A methionine sits on the helical surface of the target, an Hpt domain-containing protein from Pseudomonas, with a phenylalanine and a valine nearby and acidic and amide side chains around them. The binder facing this site is a 126-residue nanobody.

Target sequence: MAGDIDLTSLEQLSRGDTASLQSLLQDLAASNEQDMARLMQLFTQHDVTGLADLAHRVKGGARIIKAQRLIQACEALESACAGLNSAVLTEAVDGLQQAMEQLEQQLAVNLI

Starting nanobody sequence: QVQLVESGGGLVQAGGSLRLSCAASGRIYSIRSMGWFRQAPGKEREIVGAIRWISGRTYYADSVRGRVTISRDYAQNTVYLQMNSLKPEDTAVYYCAASGPGKSFNIRSESDVNYWGQGTQVTVSS

Computed backbone of the complex, before any changes:
């Protein structure tokens, strides 16, 4: 439940450079906020295809940073979008939102 | 950048019911949760309850549990507070609240709120 991102992988991508790591973390935080707003928009509009596409794109980024809970939440939403149960879809969207909130908190702690 | 407009306040007899509405406009897709606070004369503003926008999961303060219901309408971007079995001690200014970027999805206190409405007076006569 604490941090989900693999800081070791991010440090390797930044080659141990503190400024490059901070820039990466800032980009991740901005992207995460944009994705949270997009998730809300797509859910409100009942755009199931858009929800699946967003989950797929977010999952790709989550694999790079090895954010396992975010990956699992994206997979749950993709599965829910393939089904016909609106309650399952709502739970999966809420689950992804919670994973994105946890990522936001972890990124905020590491941005100094 | 989110505007909240309350309506539905007024005078009601003890034991009666009242429904408050709060319509959100502006950057509505940044809203995480909405809720209601109240401030009785001479008291600190306190939470009444909150609702997570996507899941619809609700929270109610112990002082009102069982007497109030919070709901939302996605199409109108509106949250409602249904109050039943009203008592004179429910007399207060009621404020709509919303959390957004940088704040919790679970509103529990004023520190969780980005946006406030102007407040609407509810007066419960005996």
């Amino acid at each position: 439940m604490a941090g989900d991102i693999d800081l070791t992988s991010l440090e390797q991508l930044s080659r141990g450079d503190t400024a490059s790591l901070q820039s990466l973390l800032q980009d991740l935080a901005a992207s995460n906020e944009q994705d949270m707003a997009r998730l809300m928009q797509l859910f409100t509009q009942h755009d199931v295809t858009g929800l699946a596409d967003l989950a797929h794109r977010v999952k790709g980024g989550a694999r790079i940073i090895k954010a396992q809970r975010l990956i699992q939440a994206c997979e749950a939403l993709e599965s829910a979008c393939a089904g016909l149960n609106s309650a399952v879809l709502t739970e999966a969207v809420d689950g992804l939102q919670q994973a994105m909130e946890q990522l936001e908190q972890q990124l905020a702690v590491n941005l100094i | 950048q989110v505007q909240l407009v309350e309506s539905g306040g007024g005078l009601v007899q003890a034991g009666g019911s009242l429904r408050l509405s709060c319509a959100a406009s502006g950057r509505i897709y940044s809203i995480r949760s909405m809720g209601w606070f109240r401030q009785a004369p001479g008291k600190e503003r306190e939470i009444v309850g909150a609702i997570r926008w996507i899941s619809g999961r609700t929270y109610y303060a112990d002082s009102v549990r069982g007497r109030v219901t919070i709901s939302r309408d996605y199409a109108q971007n509106t949250v409602y507070l249904q109050m039943n079995s009203l008592k004179p001690e429910d007399t207060a200014v009621y404020y709509c609240a919303a959390s957004g970027p940088g704040k919790s999805f679970n509103i529990r206190s004023e520190s969780d709120v980005n946006y406030w409405g102007q407040g609407t007076q509810v007066t419960v006569s005996s």

Residues are numbered sequentially along each chain, without an antibody numbering scheme. All structures and binding outcomes here come from computation, and none has been measured.

The methionine is the target's Met40, and the binder's Tyr29 and Trp53 rest against it. Each mutant is built on the running best, initially the starting nanobody, and compared with it.

## Leucine at 31

The I31L change replaces a CDR1 isoleucine that only grazes the target's Met40. Predicted binding is essentially unaffected. Leucine makes the same glancing contact, so moving the branch point probably matters little here. Ile31 stays.

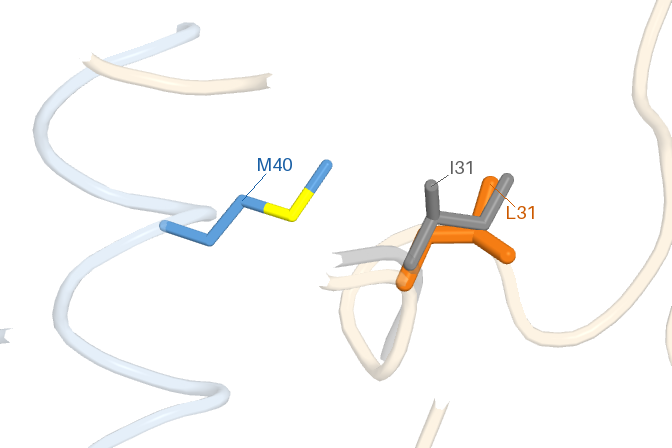
The I31L change beside target Met40, with the old side chain gray, the new one orange and target residues blue. Only one of the repeated predictions is pictured each time, with dashes for its possible hydrogen bonds; the text goes by what most predictions agree on, which may be fewer bonds.

## Isoleucine at 105

In CDR3, F105I replaces a ring that lies against the target's Gln97 and Glu101. The change seems to help binding in the prediction. Isoleucine keeps those contacts and adds Gln98. Elsewhere, the binder's Ile54 gains contact with target Asp94, while its Arg32 loses a salt bridge to Glu33. A branched chain may fit among these polar side chains more easily than a flat ring. The mutant becomes the running best.

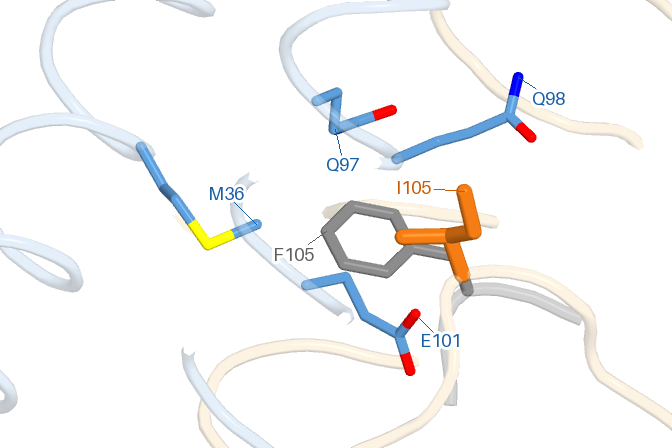
The F105I change with target Met36, Gln97, Gln98 and Glu101.

## Isoleucine at 53 and asparagine at 55

W53I and S55N arrive together in CDR2, where Trp53 leans on the target's Met40 and Ser55 on its Asp94. Engineered into the running best, the pair tightens predicted binding.

Ile53 still covers Met40, and Asn55 hydrogen-bonds to Asp94, a natural pairing of amide and carboxylate. The binder's Arg52 gains a hydrogen bond to target Gln97, although its Arg57 loses a salt bridge to Glu91 and its Tyr74 leaves Phe43. Neither change can be credited separately, and both are carried forward.

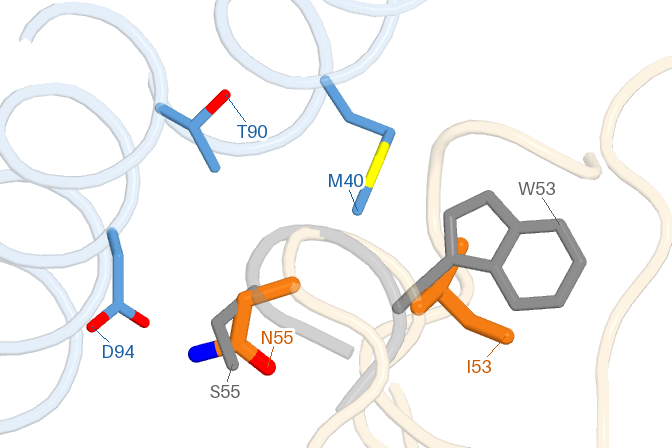
The W53I and S55N changes with target Met40, Thr90 and Asp94.

## Aspartate at 54

I54D alters a CDR2 residue nestled among the target's Met40, Phe43, Val93, Asp94 and Gln97. Predicted binding suffers badly, and the mutant cannot be placed reliably on the target. A carboxylate here would probably give up its water to face nonpolar side chains, with the like charge of Asp94 close by. Ile54 stays.

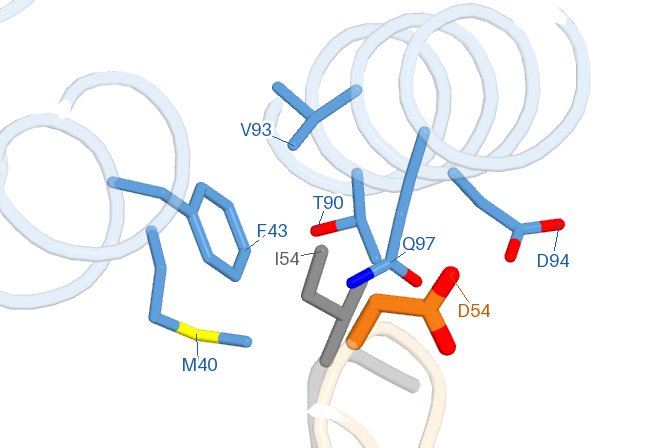
The I54D mutant laid onto the earlier design's pose, with target Met40, Phe43, Thr90, Val93, Asp94 and Gln97.

## Valine at 54

I54V shortens the same isoleucine, which spans the target's Met40, Phe43, Val93, Asp94 and Gln97. The change seems not to matter for computed binding. Valine no longer reaches Phe43 or Gln97 but keeps the other contacts. Set beside the aspartate mutant, this suggests that nonpolar character counts for more than exact length. The running best keeps isoleucine.

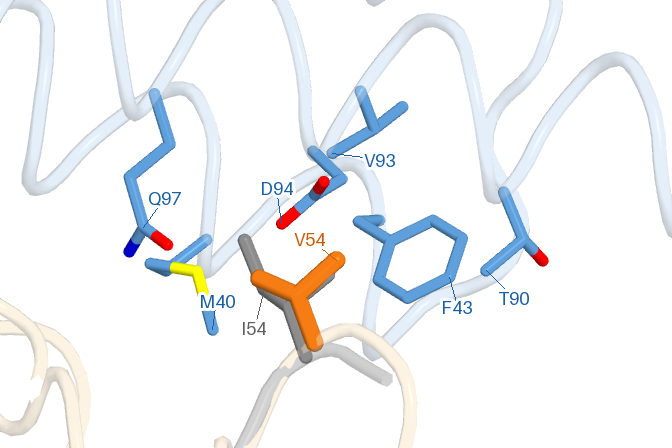
The I54V change with target Met40, Phe43, Thr90, Val93, Asp94 and Gln97.

## Aspartate at 105

I105D puts an acid in place of the isoleucine resting on the target's Gln97, Gln98 and Glu101. It greatly loosens predicted binding. Aspartate loses the glutamine contacts and sits close to Glu101, where like charges probably repel. The binder's Arg32 and Arg52 form salt bridges to Glu101, apparently without making up the loss. Ile105 stays.

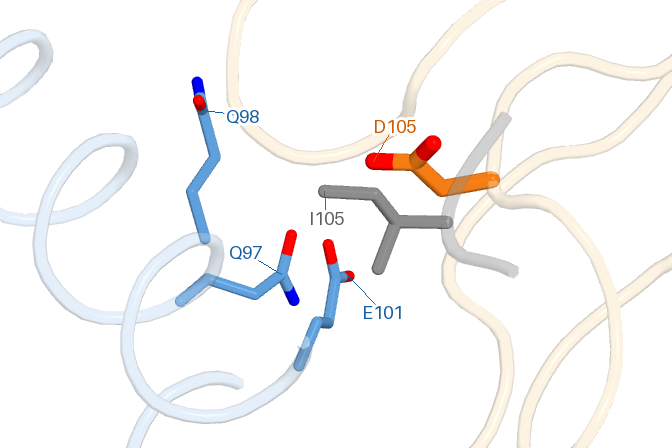
The I105D change with target Gln97, Gln98 and Glu101.

## Histidine at 104

S104H enlarges a CDR3 serine that just brushes the target's Glu101. Modelled binding is about the same. Histidine skims Glu101 and Gln105, probably too lightly to contribute, and the serine is kept.

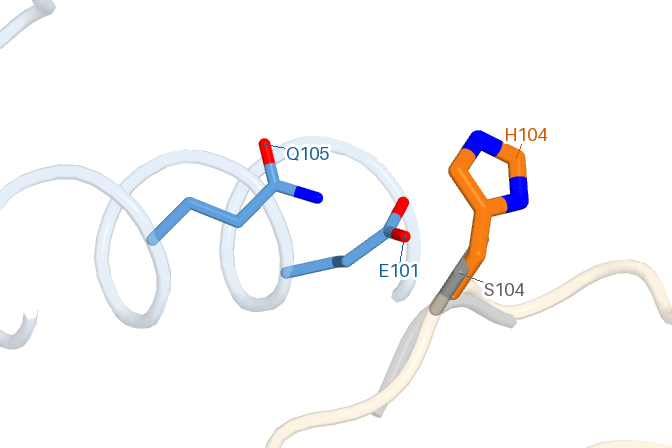
The S104H change with target Glu101 and Gln105.

## Arginine at 105

I105R exchanges the isoleucine on the target's Gln97, Gln98 and Glu101 for a long, basic side chain. The change is predicted to help binding.

Arginine preserves that packing and forms salt bridges to the target's Asp94 and Glu101. It also hydrogen-bonds to Gln97 and the backbone of Asp94, while its own backbone bonds to Glu101. Target Gln97 gains contact with the binder's Arg32 and loses its hydrogen bond to Arg52. Arginine probably suits this spot because its stem can pack as isoleucine does while its charged tip complements the acids. This mutant is the new running best.

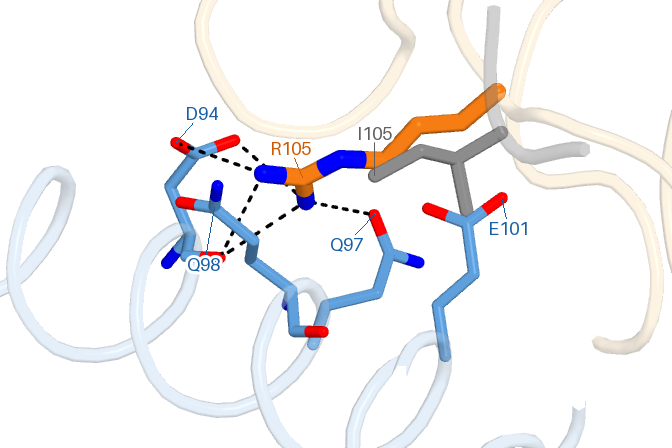
The I105R change with target Asp94, Gln97, Gln98 and Glu101.

## Methionine at 106

N106M replaces a CDR3 asparagine that has no lasting contact with the target. Introduced into the running best, it sharply weakens predicted binding.

Methionine makes no lasting contact either, but the neighbouring Arg105 loses its hydrogen bonds to target Gln97 and the Asp94 backbone. The binder's Arg52 picks up bonds to Gln97 and Glu101. The effect looks indirect: asparagine may support the loop shape that positions Arg105. Asn106 stays.

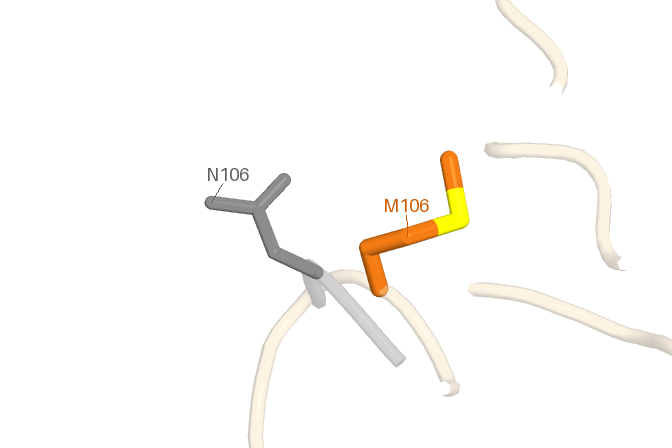
The N106M change, with no target residue close enough to be drawn.

## Phenylalanine at 105

R105F restores the original ring in place of the arginine that links the target's Asp94, Gln97 and Glu101. Predicted binding suffers. Phenylalanine lies against Gln98 and Glu101 but cannot supply salt bridges or side-chain hydrogen bonds, which likely explains the decline. Arg105 is retained.

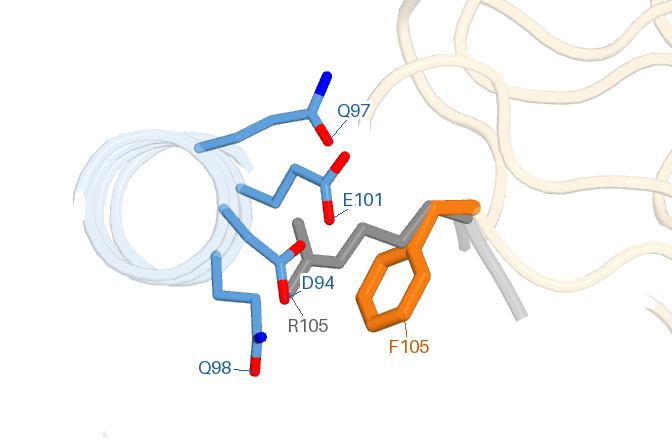
The R105F change with target Asp94, Gln97, Gln98 and Glu101.

## Valine at 31 and asparagine at 105

I31V trims the isoleucine grazing the target's Met40, while R105N replaces the arginine bridging its Asp94 and Glu101. Together they seem to hurt computed binding. Val31 still only grazes Met40, and Asn105 touches and hydrogen-bonds to Glu101 alone. The loss of arginine's reach and charge is a plausible cause, though neither change is tested by itself. Neither is kept.

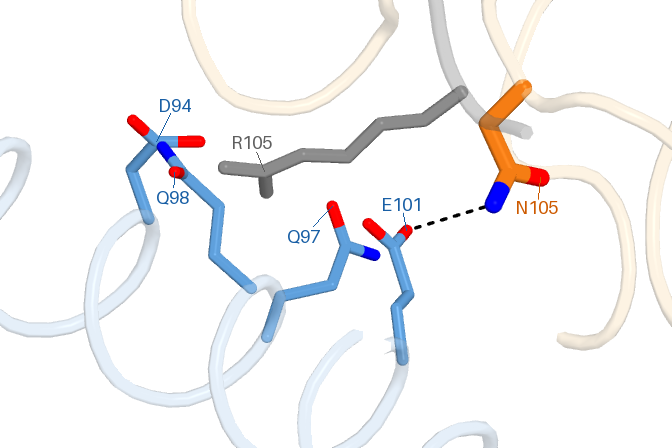
The R105N change with target Asp94, Gln97, Gln98 and Glu101.

## Phenylalanine at 32

R32F replaces a CDR1 arginine that lies against the target's Met36 and Gln97 and forms a salt bridge with Glu104. The mutant is predicted to bind far more weakly, and no dependable pose emerges. A rigid, neutral ring presumably cannot stand in for a flexible chain that ends in a positive charge. Arg32 stays.

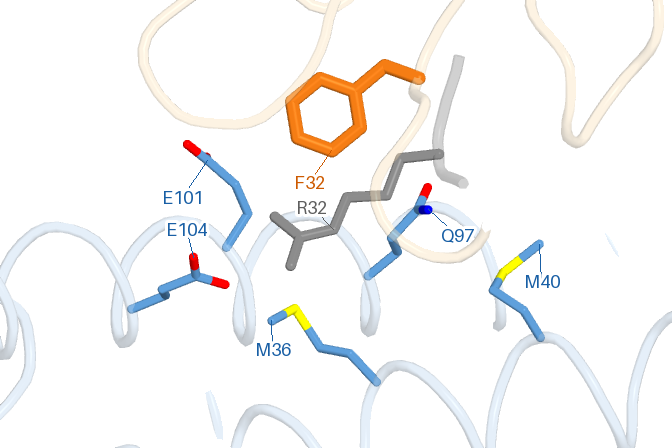
The R32F change with target Met36, Met40, Gln97, Glu101 and Glu104.

## Tyrosine at 30

S30Y places a large ring at a CDR1 serine that lightly touches the target's Ala37. Predicted binding is little affected. Tyrosine settles against Glu33 and Ala37, but this extra contact, probably at the rim of the interface, brings no evident gain. The serine stays.

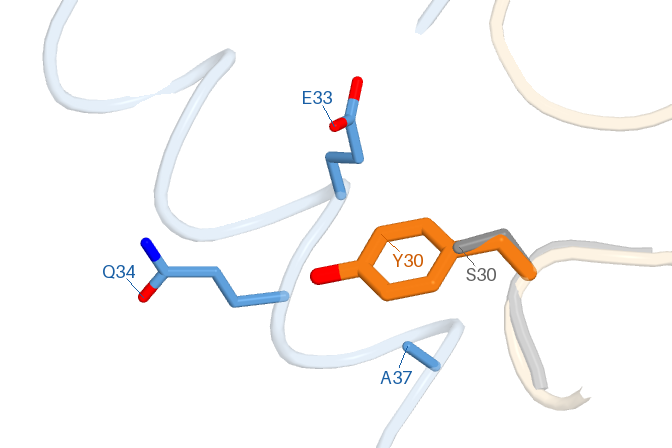
The S30Y change with target Glu33, Gln34 and Ala37.

## Leucine at 32

R32L substitutes an aliphatic side chain for the arginine that contacts the target's Met36, Gln97 and Glu104. In the prediction, the change hurts binding severely.

The nanobody shifts, leaving leucine against target Gln97 and Glu101, while the binder's Arg27 takes over the salt bridge to Glu104. Its Tyr29 moves from Gln41 and Thr44 toward Glu33, and its Ile53 leaves Met40. Taken with the phenylalanine mutant, this suggests that Arg32 holds the whole binder in register through its charge and reach. It is retained.

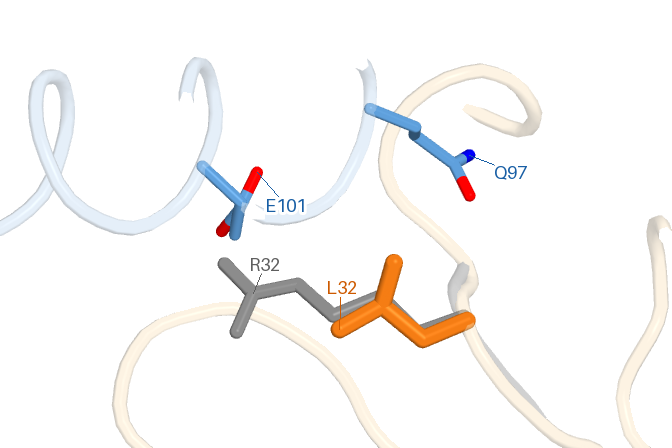
The R32L change with the old binder laid onto the new pose, showing target Gln97 and Glu101.

## Valine at 30

S30V makes the serine at the edge of the target's Ala37 nonpolar. Added to the running best, it roughly preserves modelled binding. Valine touches Ala37 just as faintly, so the hydroxyl appears dispensable. The change is not adopted.

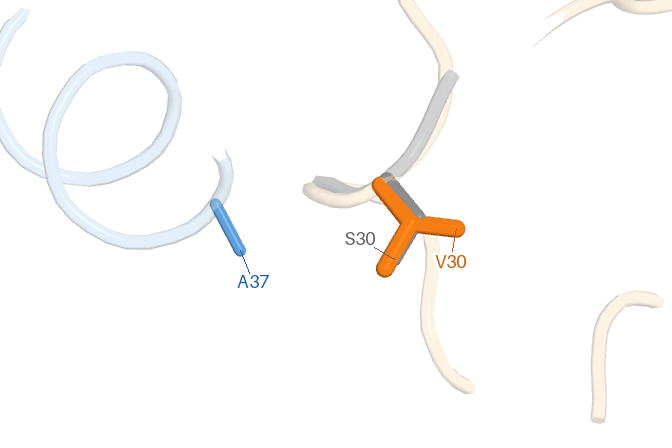
The S30V change beside target Ala37.

## Alanine at 30

S30A strips the hydroxyl from the same serine, which skims the target's Ala37. Predicted binding is essentially unchanged. Alanine has no persistent contact, and its similar showing to tyrosine and valine suggests that little depends on this side chain. Ser30 remains.

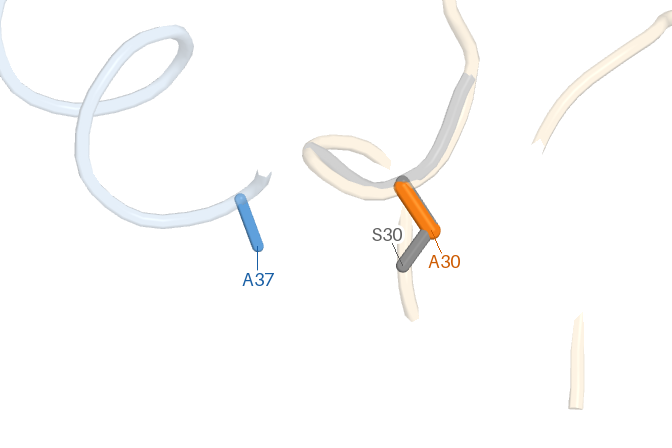
The S30A change beside target Ala37.

## Threonine at 105

R105T puts a short polar residue in place of the arginine spanning the target's Asp94, Gln97, Gln98 and Glu101. The change is predicted to hurt binding. Threonine touches only Glu101, and the binder's Arg52 regains its hydrogen bond to Gln97. Polarity without length or positive charge appears insufficient, and Arg105 stays.

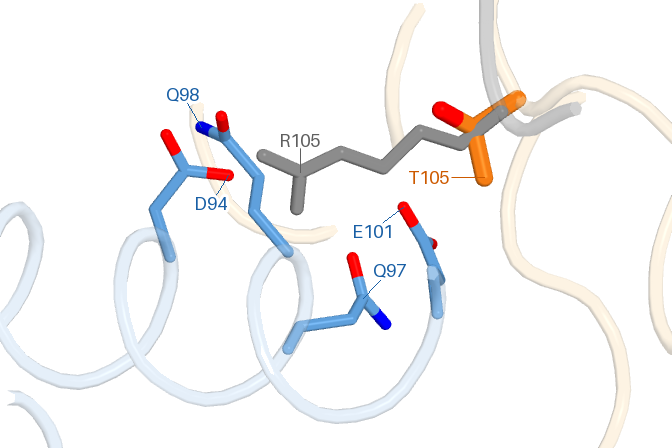
The R105T change with target Asp94, Gln97, Gln98 and Glu101.

## Threonine at 31 and phenylalanine at 105

I31T makes the isoleucine grazing the target's Met40 polar, and R105F replaces the arginine paired with its Asp94 and Glu101. Engineered into the running best, the pair greatly loosens predicted binding.

Thr31 still grazes Met40, while Phe105 rests on Gln97 and Glu101 without salt bridges. R105F alone costs less, so threonine seems to add a penalty in this combination, for reasons the contacts do not reveal. Neither change is kept.

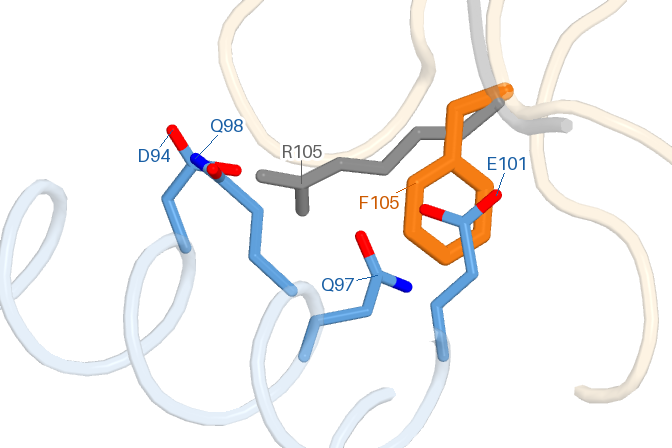
The R105F change with target Asp94, Gln97, Gln98 and Glu101.

The best design overall carries W53I, S55N and F105R, the last reached by way of isoleucine. It is predicted to bind far better than the starting nanobody, with a confidently modelled interface.

Final nanobody sequence: QVQLVESGGGLVQAGGSLRLSCAASGRIYSIRSMGWFRQAPGKEREIVGAIRIINGRTYYADSVRGRVTISRDYAQNTVYLQMNSLKPEDTAVYYCAASGPGKSRNIRSESDVNYWGQGTQVTVSS

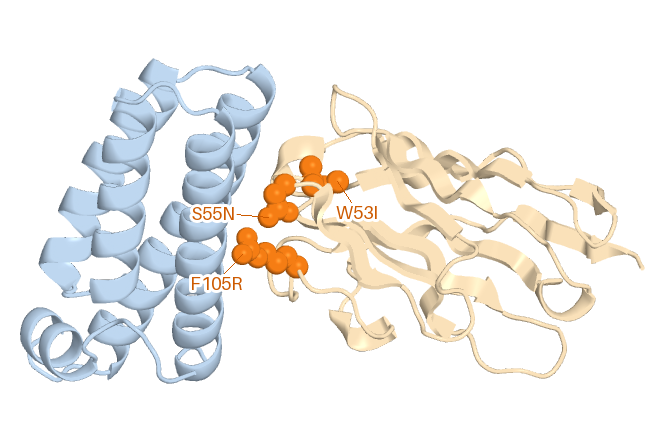
The whole final complex, with the target pale blue, the binder pale orange and side chains that differ from the start as orange spheres.

The predictions favor a binder that covers the target's nonpolar patch and meets the surrounding acids with positive charge. Binder position 54 wants isoleucine or valine against Met40 and Val93, with Tyr29 and Ile53 also covering Met40. Ile53 and Asn55, which bonds to target Asp94, are favored as a pair. Arginine is preferred at binder position 32, reaching Glu104, and at 105, bridging Asp94 and Glu101. The binder's Arg52 and Arg57 also pair with Asp94 and Glu91 in the final model, though neither is varied.

Binder positions 30 and 104 tolerate the changes tried, and 31 accepts leucine, all without predicted gain. The predictions argue against aspartate at 54 or 105, nonpolar replacements for Arg32, neutral replacements for Arg105 and, less certainly, threonine at 31. They also favor keeping Asn106, which appears to matter without itself holding on to the target.